# Minibinder mutations against a PilT domain protein

The target was a PilT protein domain-containing protein from Hyphomicrobiales.

Target sequence: MNSLLLDTHAWAWSLSGDERLSVKAVALIEKAETILVSPISLFEISQKVRLGKWPEMEPFIGRLPELLQEQGGITVALTPEICLAAAMMDWAHRDPFDRFLAATAMQNGIPIISADAVFDELVGNPLWIARFW

Starting binder sequence: MEEETEESEERRSRRARNRRRLFQLLFAIIGAEWKVEKDGDKDAEEEAPELRRRYRELAKEMREEEEQ

Backbone model:
Amino acid sequence: MNSLLLDTHAWAWSLSGDERLSVKAVALIEKAETILVSPISLFEISQKVRLGKWPEMEPFIGRLPELLQEQGGITVALTPEICLAAAMMDWAHRDPFDRFLAATAMQNGIPIISADAVFDELVGNPLWIARFW
Amino acid sequence: MEEETEESEERRSRRARNRRRLFQLLFAIIGAEWKVEKDGDKDAEEEAPELRRRYRELAKEMREEEEQ
Repeated sequence: MNSLLLDTHAWAWSLSGDERLSVKAVALIEKAETILVSPISLFEISQKVRLGKWPEMEPFIGRLPELLQEQGGITVALTPEICLAAAMMDWAHRDPFDRFLAATAMQNGIPIISADAVFDELVGNPLWIARFW
Repeated sequence: MEEETEESEERRSRRARNRRRLFQLLFAIIGAEWKVEKDGDKDAEEEAPELRRRYRELAKEMREEEEQ
């Protein structure tokens, strides 16, 4: 397994070494050739900090791209195709951040690292690989 | 090949753990220095230089291991 998409919380927890990151997720991240993060996760963290919903991340929002680079990860392009798929995919879950992440994982043919089991509703979609946690 | 030596596999695992530790130190440094700048936090003022020393030491060890 060479590349993994981290959802927003999984990525944030990987930055800090937070214990909420599962043992399996830690092992997969350490063995991955490349960890991938969507630009939408930088937006989500920064927006939640601005709204007072994620104060522990406040020191880091101006440096999120640098922190990803230092971690050895890269951003995955948020392409027009990903945006259209996120908007139109046959999934009842309405959270736009989660829909962008799912579409990103599908378009790139990679699994997602996420604690959120709502992604398992996508099992059966031919483009969906897996959620690991 | 899956018949790689046990030591080769341990070296790869150690490097991955050290990269994660190095990054966690960077994260802690940024947080501590932000607290000093924002609030003049005395505990963070004392802690930040030690975190930076640990970061430099680990980075040096990792660089030397890669050069072998």

All structures and binding outcomes were computed rather than measured, so each is a prediction.

## 1. Arg20Asp

The binder bearing Arg20Asp was predicted to engage the target less tightly than the baseline, the starting design. Arg20, on the binder's first helix, had grazed target Val26 and Glu30, and the mutant could not be placed reliably. A carboxylate near Glu30 may have been repelled.

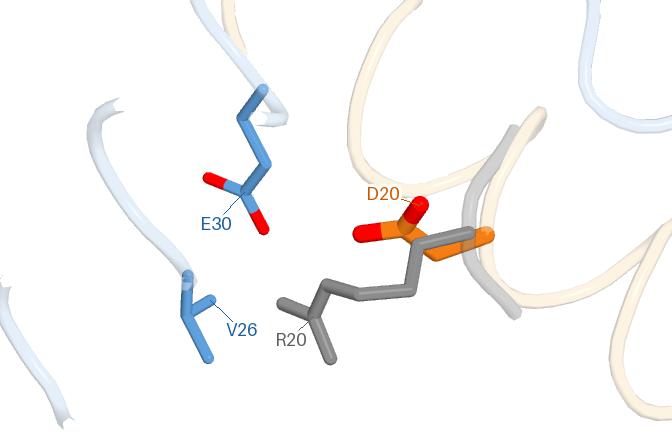
Arg20Asp beside target Val26 and Glu30, with the old side chain gray, the new one orange and target residues blue. The close-ups each come from a single predicted structure, whose polar contacts are dashed; some don't hold up in repeat predictions, and the text doesn't count them.

## 2. Ile30Phe

Predicted affinity for the Ile30Phe mutant stayed about the same. The ring preserved isoleucine's packing against target Phe60 and Arg63 and also reached Leu67. The site apparently accommodated a larger hydrophobic group without rewarding it, and Ile30 was retained.

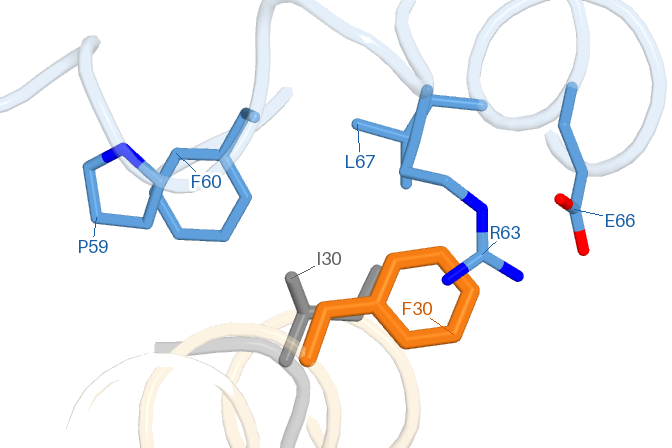
Ile30Phe among target Pro59, Phe60, Arg63, Glu66 and Leu67.

## 3. Leu26Val

Leu26Val appeared to have little effect on modeled binding. Leucine had rested against target Leu67 and Glu70, whereas the shorter valine only brushed Glu70. That packing seemed dispensable here, but the baseline kept Leu26.

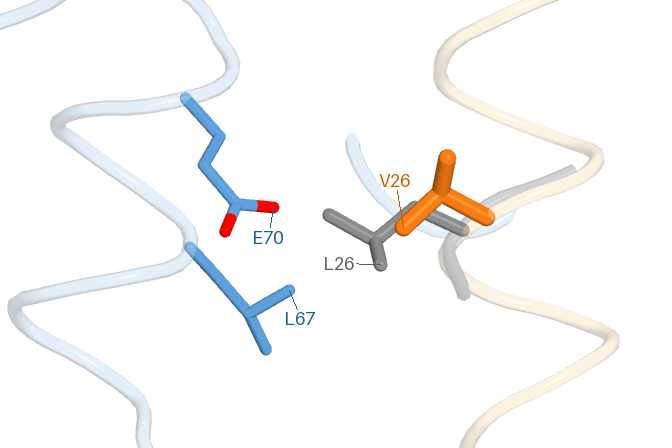
Leu26Val beside target Leu67 and Glu70.

## 4. Gly31Asp

The Gly31Asp mutant engaged the target less strongly in the model than the baseline did. Glycine had lightly touched target Pro59 and Phe60, and with aspartate the binder's position became uncertain. Burying a charge against these nonpolar rings was probably costly.

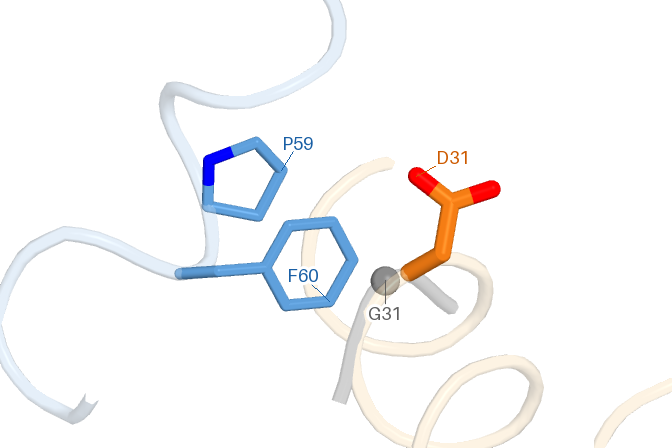
Gly31Asp beside target Pro59 and Phe60.

## 5. Ile30Val/Trp34Glu

The binder bearing Ile30Val/Trp34Glu was predicted to bind less tightly than the baseline. Ile30 had covered target Phe60 and Arg63, and Trp34 target Glu58 and Pro59; the mutant had no dependable placement. Reduced nonpolar surface or repulsion from Glu58 could have contributed.

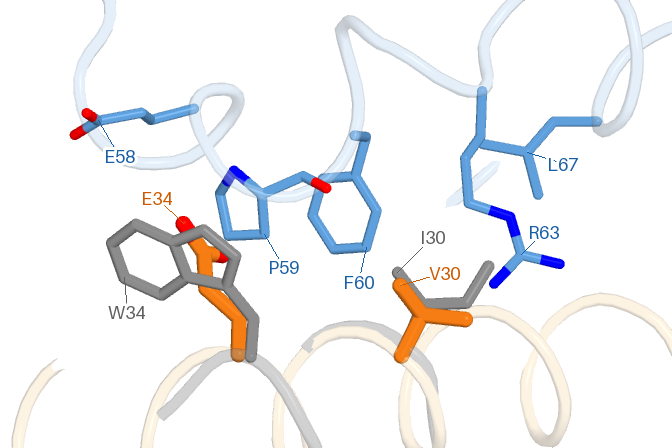
Ile30Val/Trp34Glu overlaid on the baseline pose, with target Glu58, Pro59, Phe60 and Arg63.

## 6. Ala16Arg/Arg20Lys

Predicted affinity for Ala16Arg/Arg20Lys was essentially unchanged. Lys20 formed a salt bridge with target Glu30, which Arg20 had only grazed, while Arg16 lost most of alanine's packing on that glutamate. The effects may have offset each other, and neither mutation was kept.

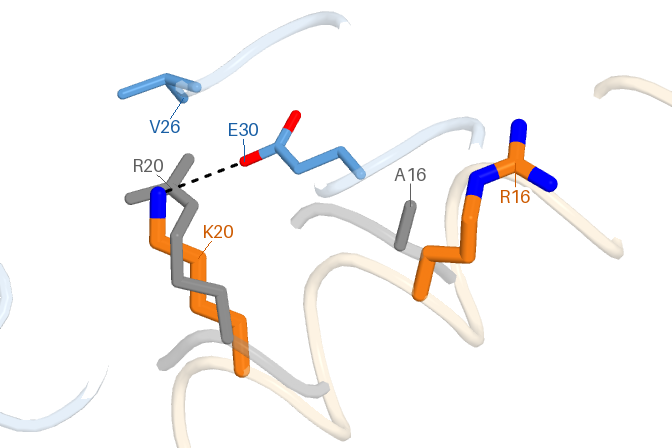
Ala16Arg/Arg20Lys near target Val26 and Glu30.

## 7. Arg19His/Lys38Glu

Arg19His/Lys38Glu appeared to impair computed binding. Arg19 had skimmed target Gln71, and Lys38 had formed a salt bridge with target Glu58. The mutant's binding mode was unresolved. Turning that bridge into a pair of like charges was a plausible cause, though neither mutation was tested alone.

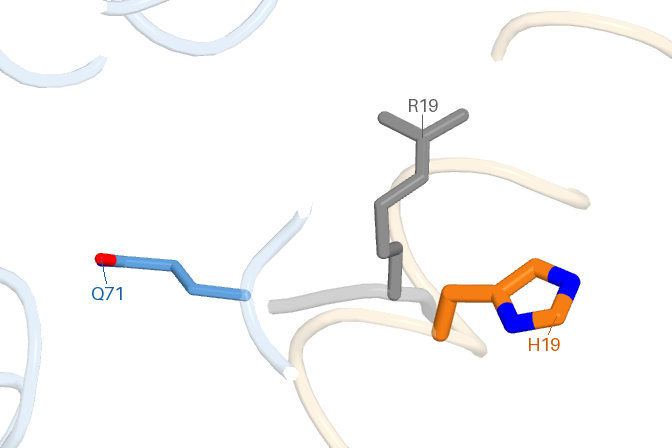
Arg19His beside target Gln71.

## 8. Leu26Ile/Phe27His/Ile30Pro

The Leu26Ile/Phe27His/Ile30Pro mutant was expected to engage the target less strongly than the baseline. Phe27 had nestled against target Leu15, Ser16 and Phe60, flanked by binder Leu26 and Ile30. No reliable complex emerged. Histidine made this hydrophobic patch more polar, and proline may have distorted the helix beneath it.

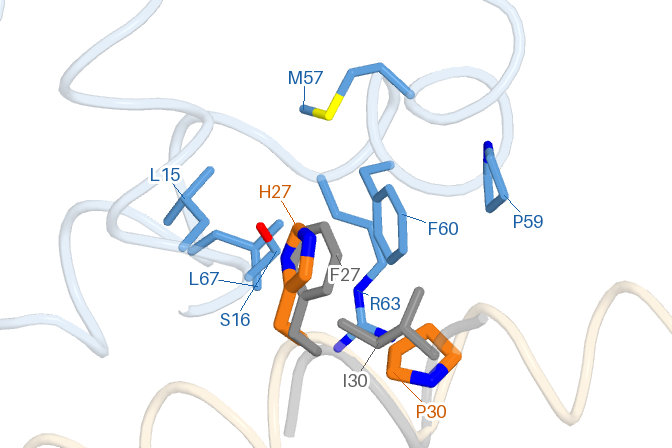
Phe27His/Ile30Pro overlaid on the baseline pose, with target Leu15, Ser16, Phe60 and Arg63.

## 9. Arg17Lys/Arg20Met/Tyr55Phe

The binder bearing Arg17Lys/Arg20Met/Tyr55Phe was predicted to bind about as tightly as the baseline. Lys17 and Met20 lay against target Glu30, which the arginines had scarcely reached. Position 55, on the binder's second helix, made no lasting target contact with either ring. The added packing seemed to count for little, and the baseline stood.

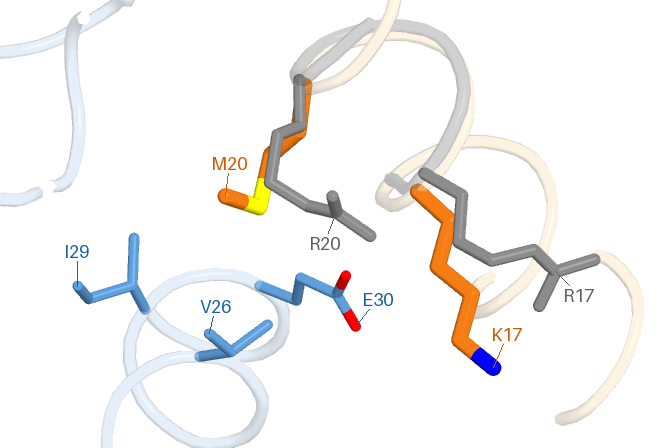
Arg17Lys/Arg20Met near target Val26, Ile29 and Glu30.

## 10. Phe23His/Ile30Asn/Trp34Leu

Predicted affinity for Phe23His/Ile30Asn/Trp34Leu went down. Phe23 had contacted target Leu15, Leu67, Glu70 and Gln71, while binder Ile30 and Trp34 covered the region around target Pro59 and Phe60. The mutant could not be positioned with confidence, perhaps because polar or smaller side chains eroded its hydrophobic face.

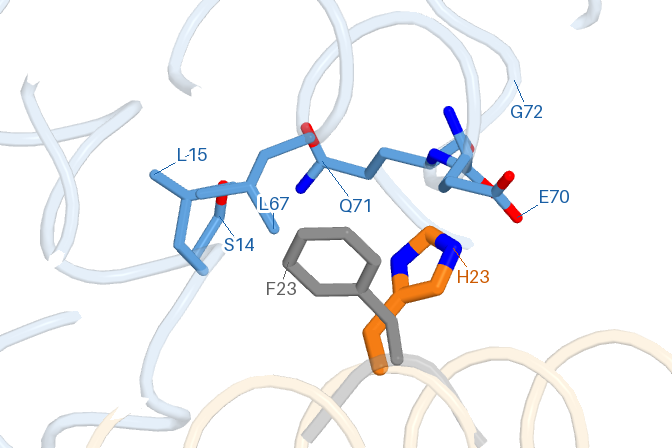
Phe23His overlaid on the baseline pose, with target Leu15, Leu67, Glu70 and Gln71.

## 11. Phe23Leu/Phe27Glu

Phe23Leu/Phe27Glu appeared to weaken modeled binding. Both rings had leaned on target Leu15, and the mutant's contacts were uncertain. Leucine preserved nonpolar character, so glutamate's charge near target Leu15 and Phe60 was the likelier liability, although this pairing could not separate them.

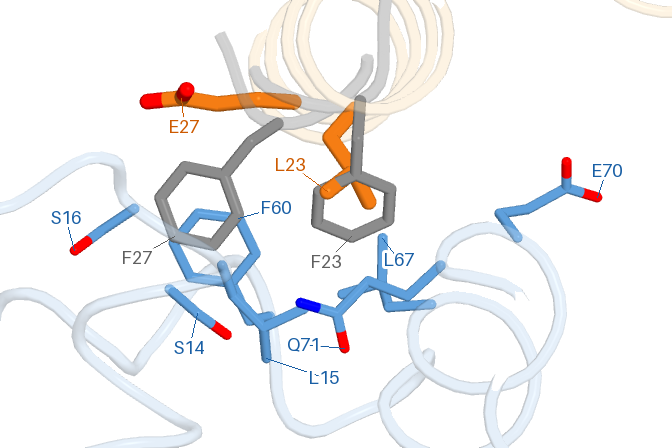
Phe23Leu/Phe27Glu among target Leu15, Ser16, Phe60, Leu67 and Glu70.

## 12. Gln24Pro

The Gln24Pro mutant was computed to engage the target less strongly than the baseline. Glutamine had sat against Gly17 in a target loop, and the mutant lacked a well-defined placement. Proline cannot donate a backbone hydrogen bond and may have disrupted the binding helix.

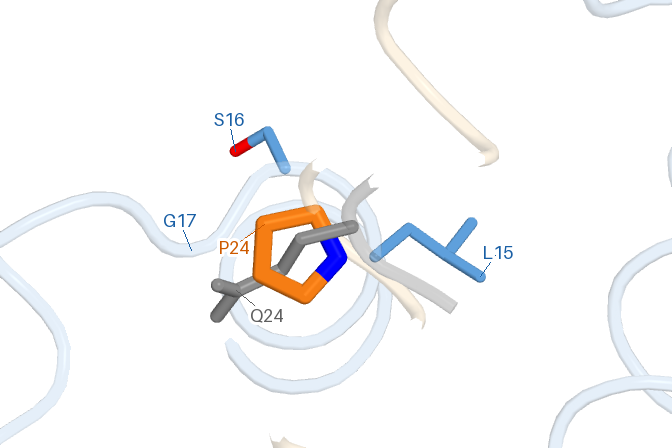
Gln24Pro beside target Leu15, Ser16 and Gly17.

## 13. Ala16Gly

The binder bearing Ala16Gly was predicted to engage the target about as tightly as the baseline. Removing the methyl group ended steady contact with target Glu30, suggesting that this contact mattered little. The starting design remained the baseline.

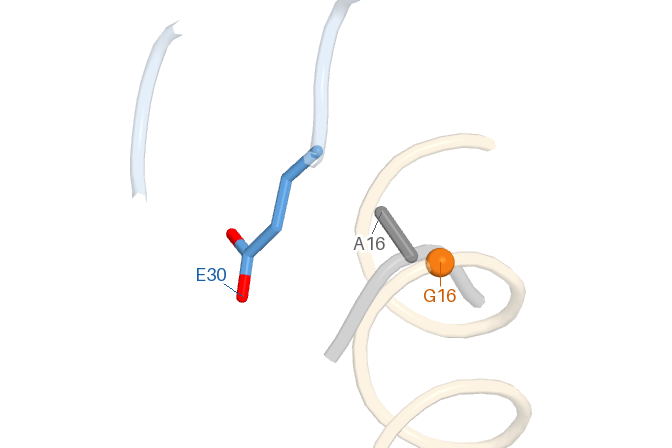
Ala16Gly near target Glu30.

## 14. Ala16Ile/Arg19Lys/Phe27Trp

Predicted affinity for Ala16Ile/Arg19Lys/Phe27Trp went up, and this mutant became the baseline. Trp27 kept phenylalanine's contacts with target Leu15, Ser16 and Phe60 and extended to Met57 and Leu67. Binder Ile16 and Lys19 had no persistent target contacts. The larger indole plausibly filled the hydrophobic site better, although its contribution was not isolated.

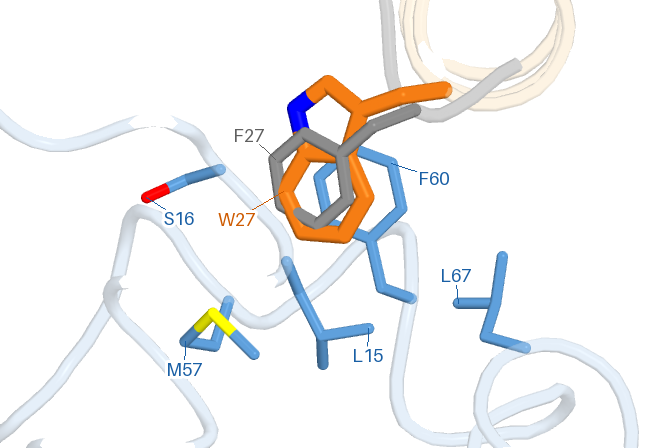
Phe27Trp among target Leu15, Ser16, Met57, Phe60 and Leu67.

## 15. Gly31Trp/Trp34Met/Tyr55His

Gly31Trp/Trp34Met/Tyr55His appeared to impair predicted binding severely. Gly31 had grazed target Phe60, Trp34 had covered target Glu58 and Pro59, and Tyr55 had brushed target Glu70. With no trustworthy mutant complex, crowding at position 31 and loss of the broad ring at 34 remained only possible explanations.

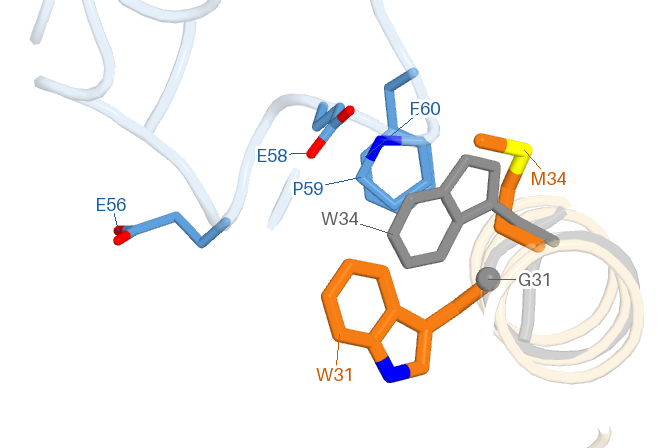
Gly31Trp/Trp34Met overlaid on the baseline pose, with target Glu56, Glu58, Pro59 and Phe60.

## 16. Phe23Leu

The Phe23Leu mutant engaged the target far more strongly in the model than the baseline did, and replaced it. Leucine retained contact with target Leu15, Glu70 and Gln71 but gave up Leu67. Binder Ile16, Leu26 and Ile30 gained packing on target Glu30, Glu66 and Leu67, respectively, suggesting that the smaller side chain let the helix settle better. This pointed to Phe27Glu as the problem in mutant 11, though the backgrounds differed.

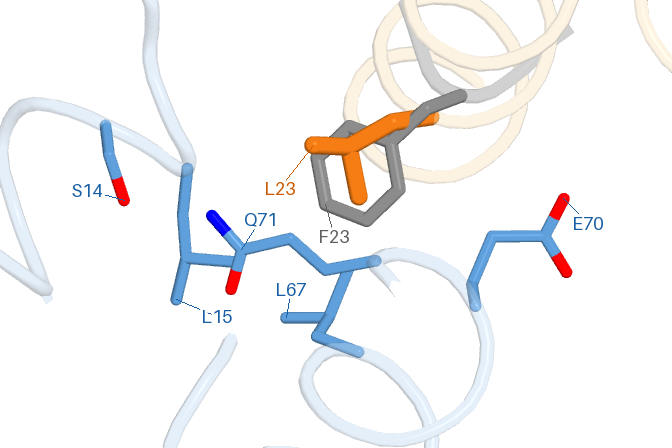
Phe23Leu among target Ser14, Leu15, Leu67, Glu70 and Gln71.

## 17. Arg20His/Gly31Gln/Glu33Arg

The binder bearing Arg20His/Gly31Gln/Glu33Arg was predicted to bind far less tightly than the baseline. His20 lost the salt bridge that Arg20 by then made with target Glu30, and Arg33 brought positive charge near target Arg63. These electrostatic costs may have outweighed the new packing of Gln31 on target Phe60 and binder Ile30 on target Pro59.

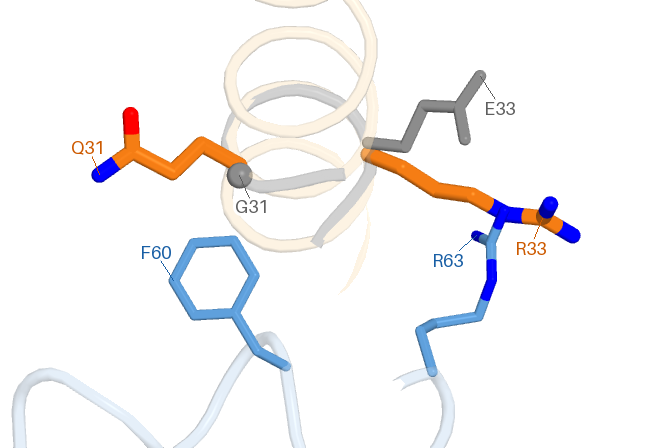
Gly31Gln/Glu33Arg beside target Phe60 and Arg63.

## 18. Gln24Asp/Gly31Tyr

Predicted affinity for Gln24Asp/Gly31Tyr rose, and both mutations joined the baseline. Tyr31 lay against target Pro59 and Phe60, where glycine had offered little, while position 24 had no stable contact before or after. Binder Arg20 traded its bridge to target Glu30 for hydrogen bonds to the backbone of target Ser14 and Leu15, and binder Glu33 gained a salt bridge with target Arg63. Both the ring packing and these shifts may have helped, but neither mutation could be credited alone.

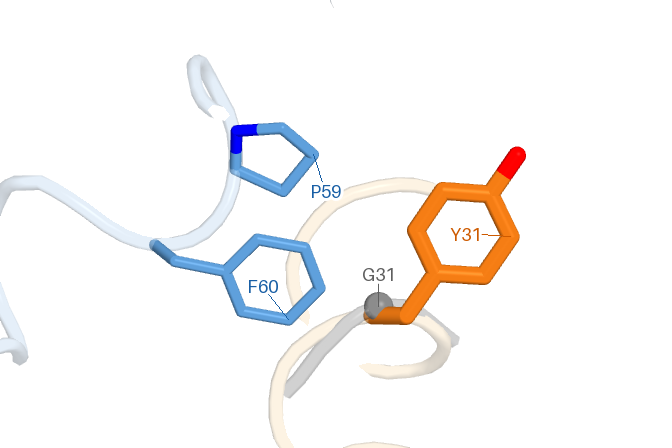
Gly31Tyr beside target Pro59 and Phe60.

## 19. Leu22Phe/Leu23Ile/Tyr31Phe

Leu22Phe/Leu23Ile/Tyr31Phe appeared to impair modeled binding. Ile23 and Phe31 kept their predecessors' partners. Phe22 pressed against target Glu70, which leucine had only skimmed, while binder Tyr55 lost its hydrogen bond and packing there. The new ring may have displaced Tyr55, though the other mutations could also have mattered.

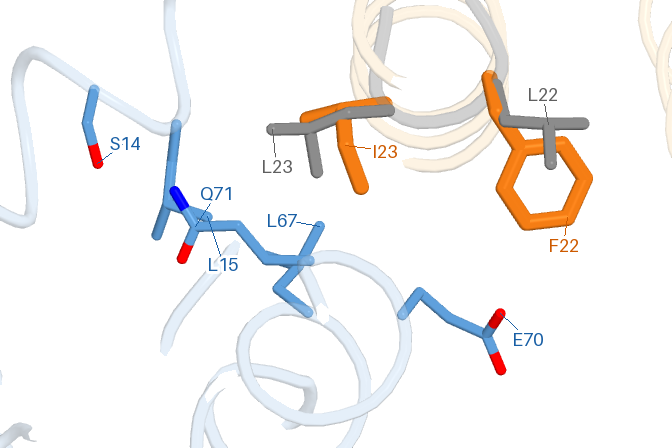
Leu22Phe/Leu23Ile near target Leu15, Leu67, Glu70 and Gln71.

## Final design

Mutant 18 was the best overall, carrying Ala16Ile/Arg19Lys/Phe23Leu/Gln24Asp/Phe27Trp/Gly31Tyr. Its interface was modeled with confidence, and its predicted binding far exceeded that of the starting design.

Final binder sequence: MEEETEESEERRSRRIRNKRRLLDLLWAIIYAEWKVEKDGDKDAEEEAPELRRRYRELAKEMREEEEQ

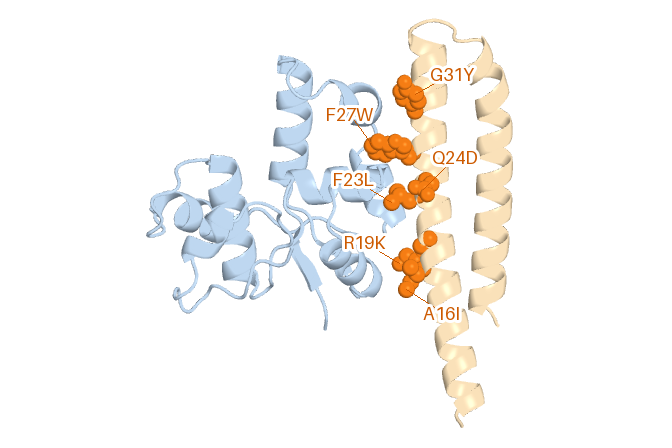
The final complex, with the target pale blue, the binder pale orange and side chains that differ from the start as orange spheres.

The predictions favored a hydrophobic face on the binder's first helix, covering target Leu15, Pro59, Phe60 and Leu67. Leucine over phenylalanine at binder position 23 was the clearest preference, while Trp27 and Tyr31 each arrived within a favorable combination. Nonpolar residues at 26 and 30, where some size variation was tolerated, and Trp34 completed the face.

Around it, the favored design paired binder Arg20 with the target backbone, Glu33 with target Arg63, and Tyr55 with target Glu70. Binder position 16 seemed permissive. The predictions argued against proline within the binding helix and aspartate at 20 or 31. Combined mutations also cautioned against polar replacements at 23, 27, 30 and 34, tryptophan at 31, and like charges facing target Glu58 or Arg63.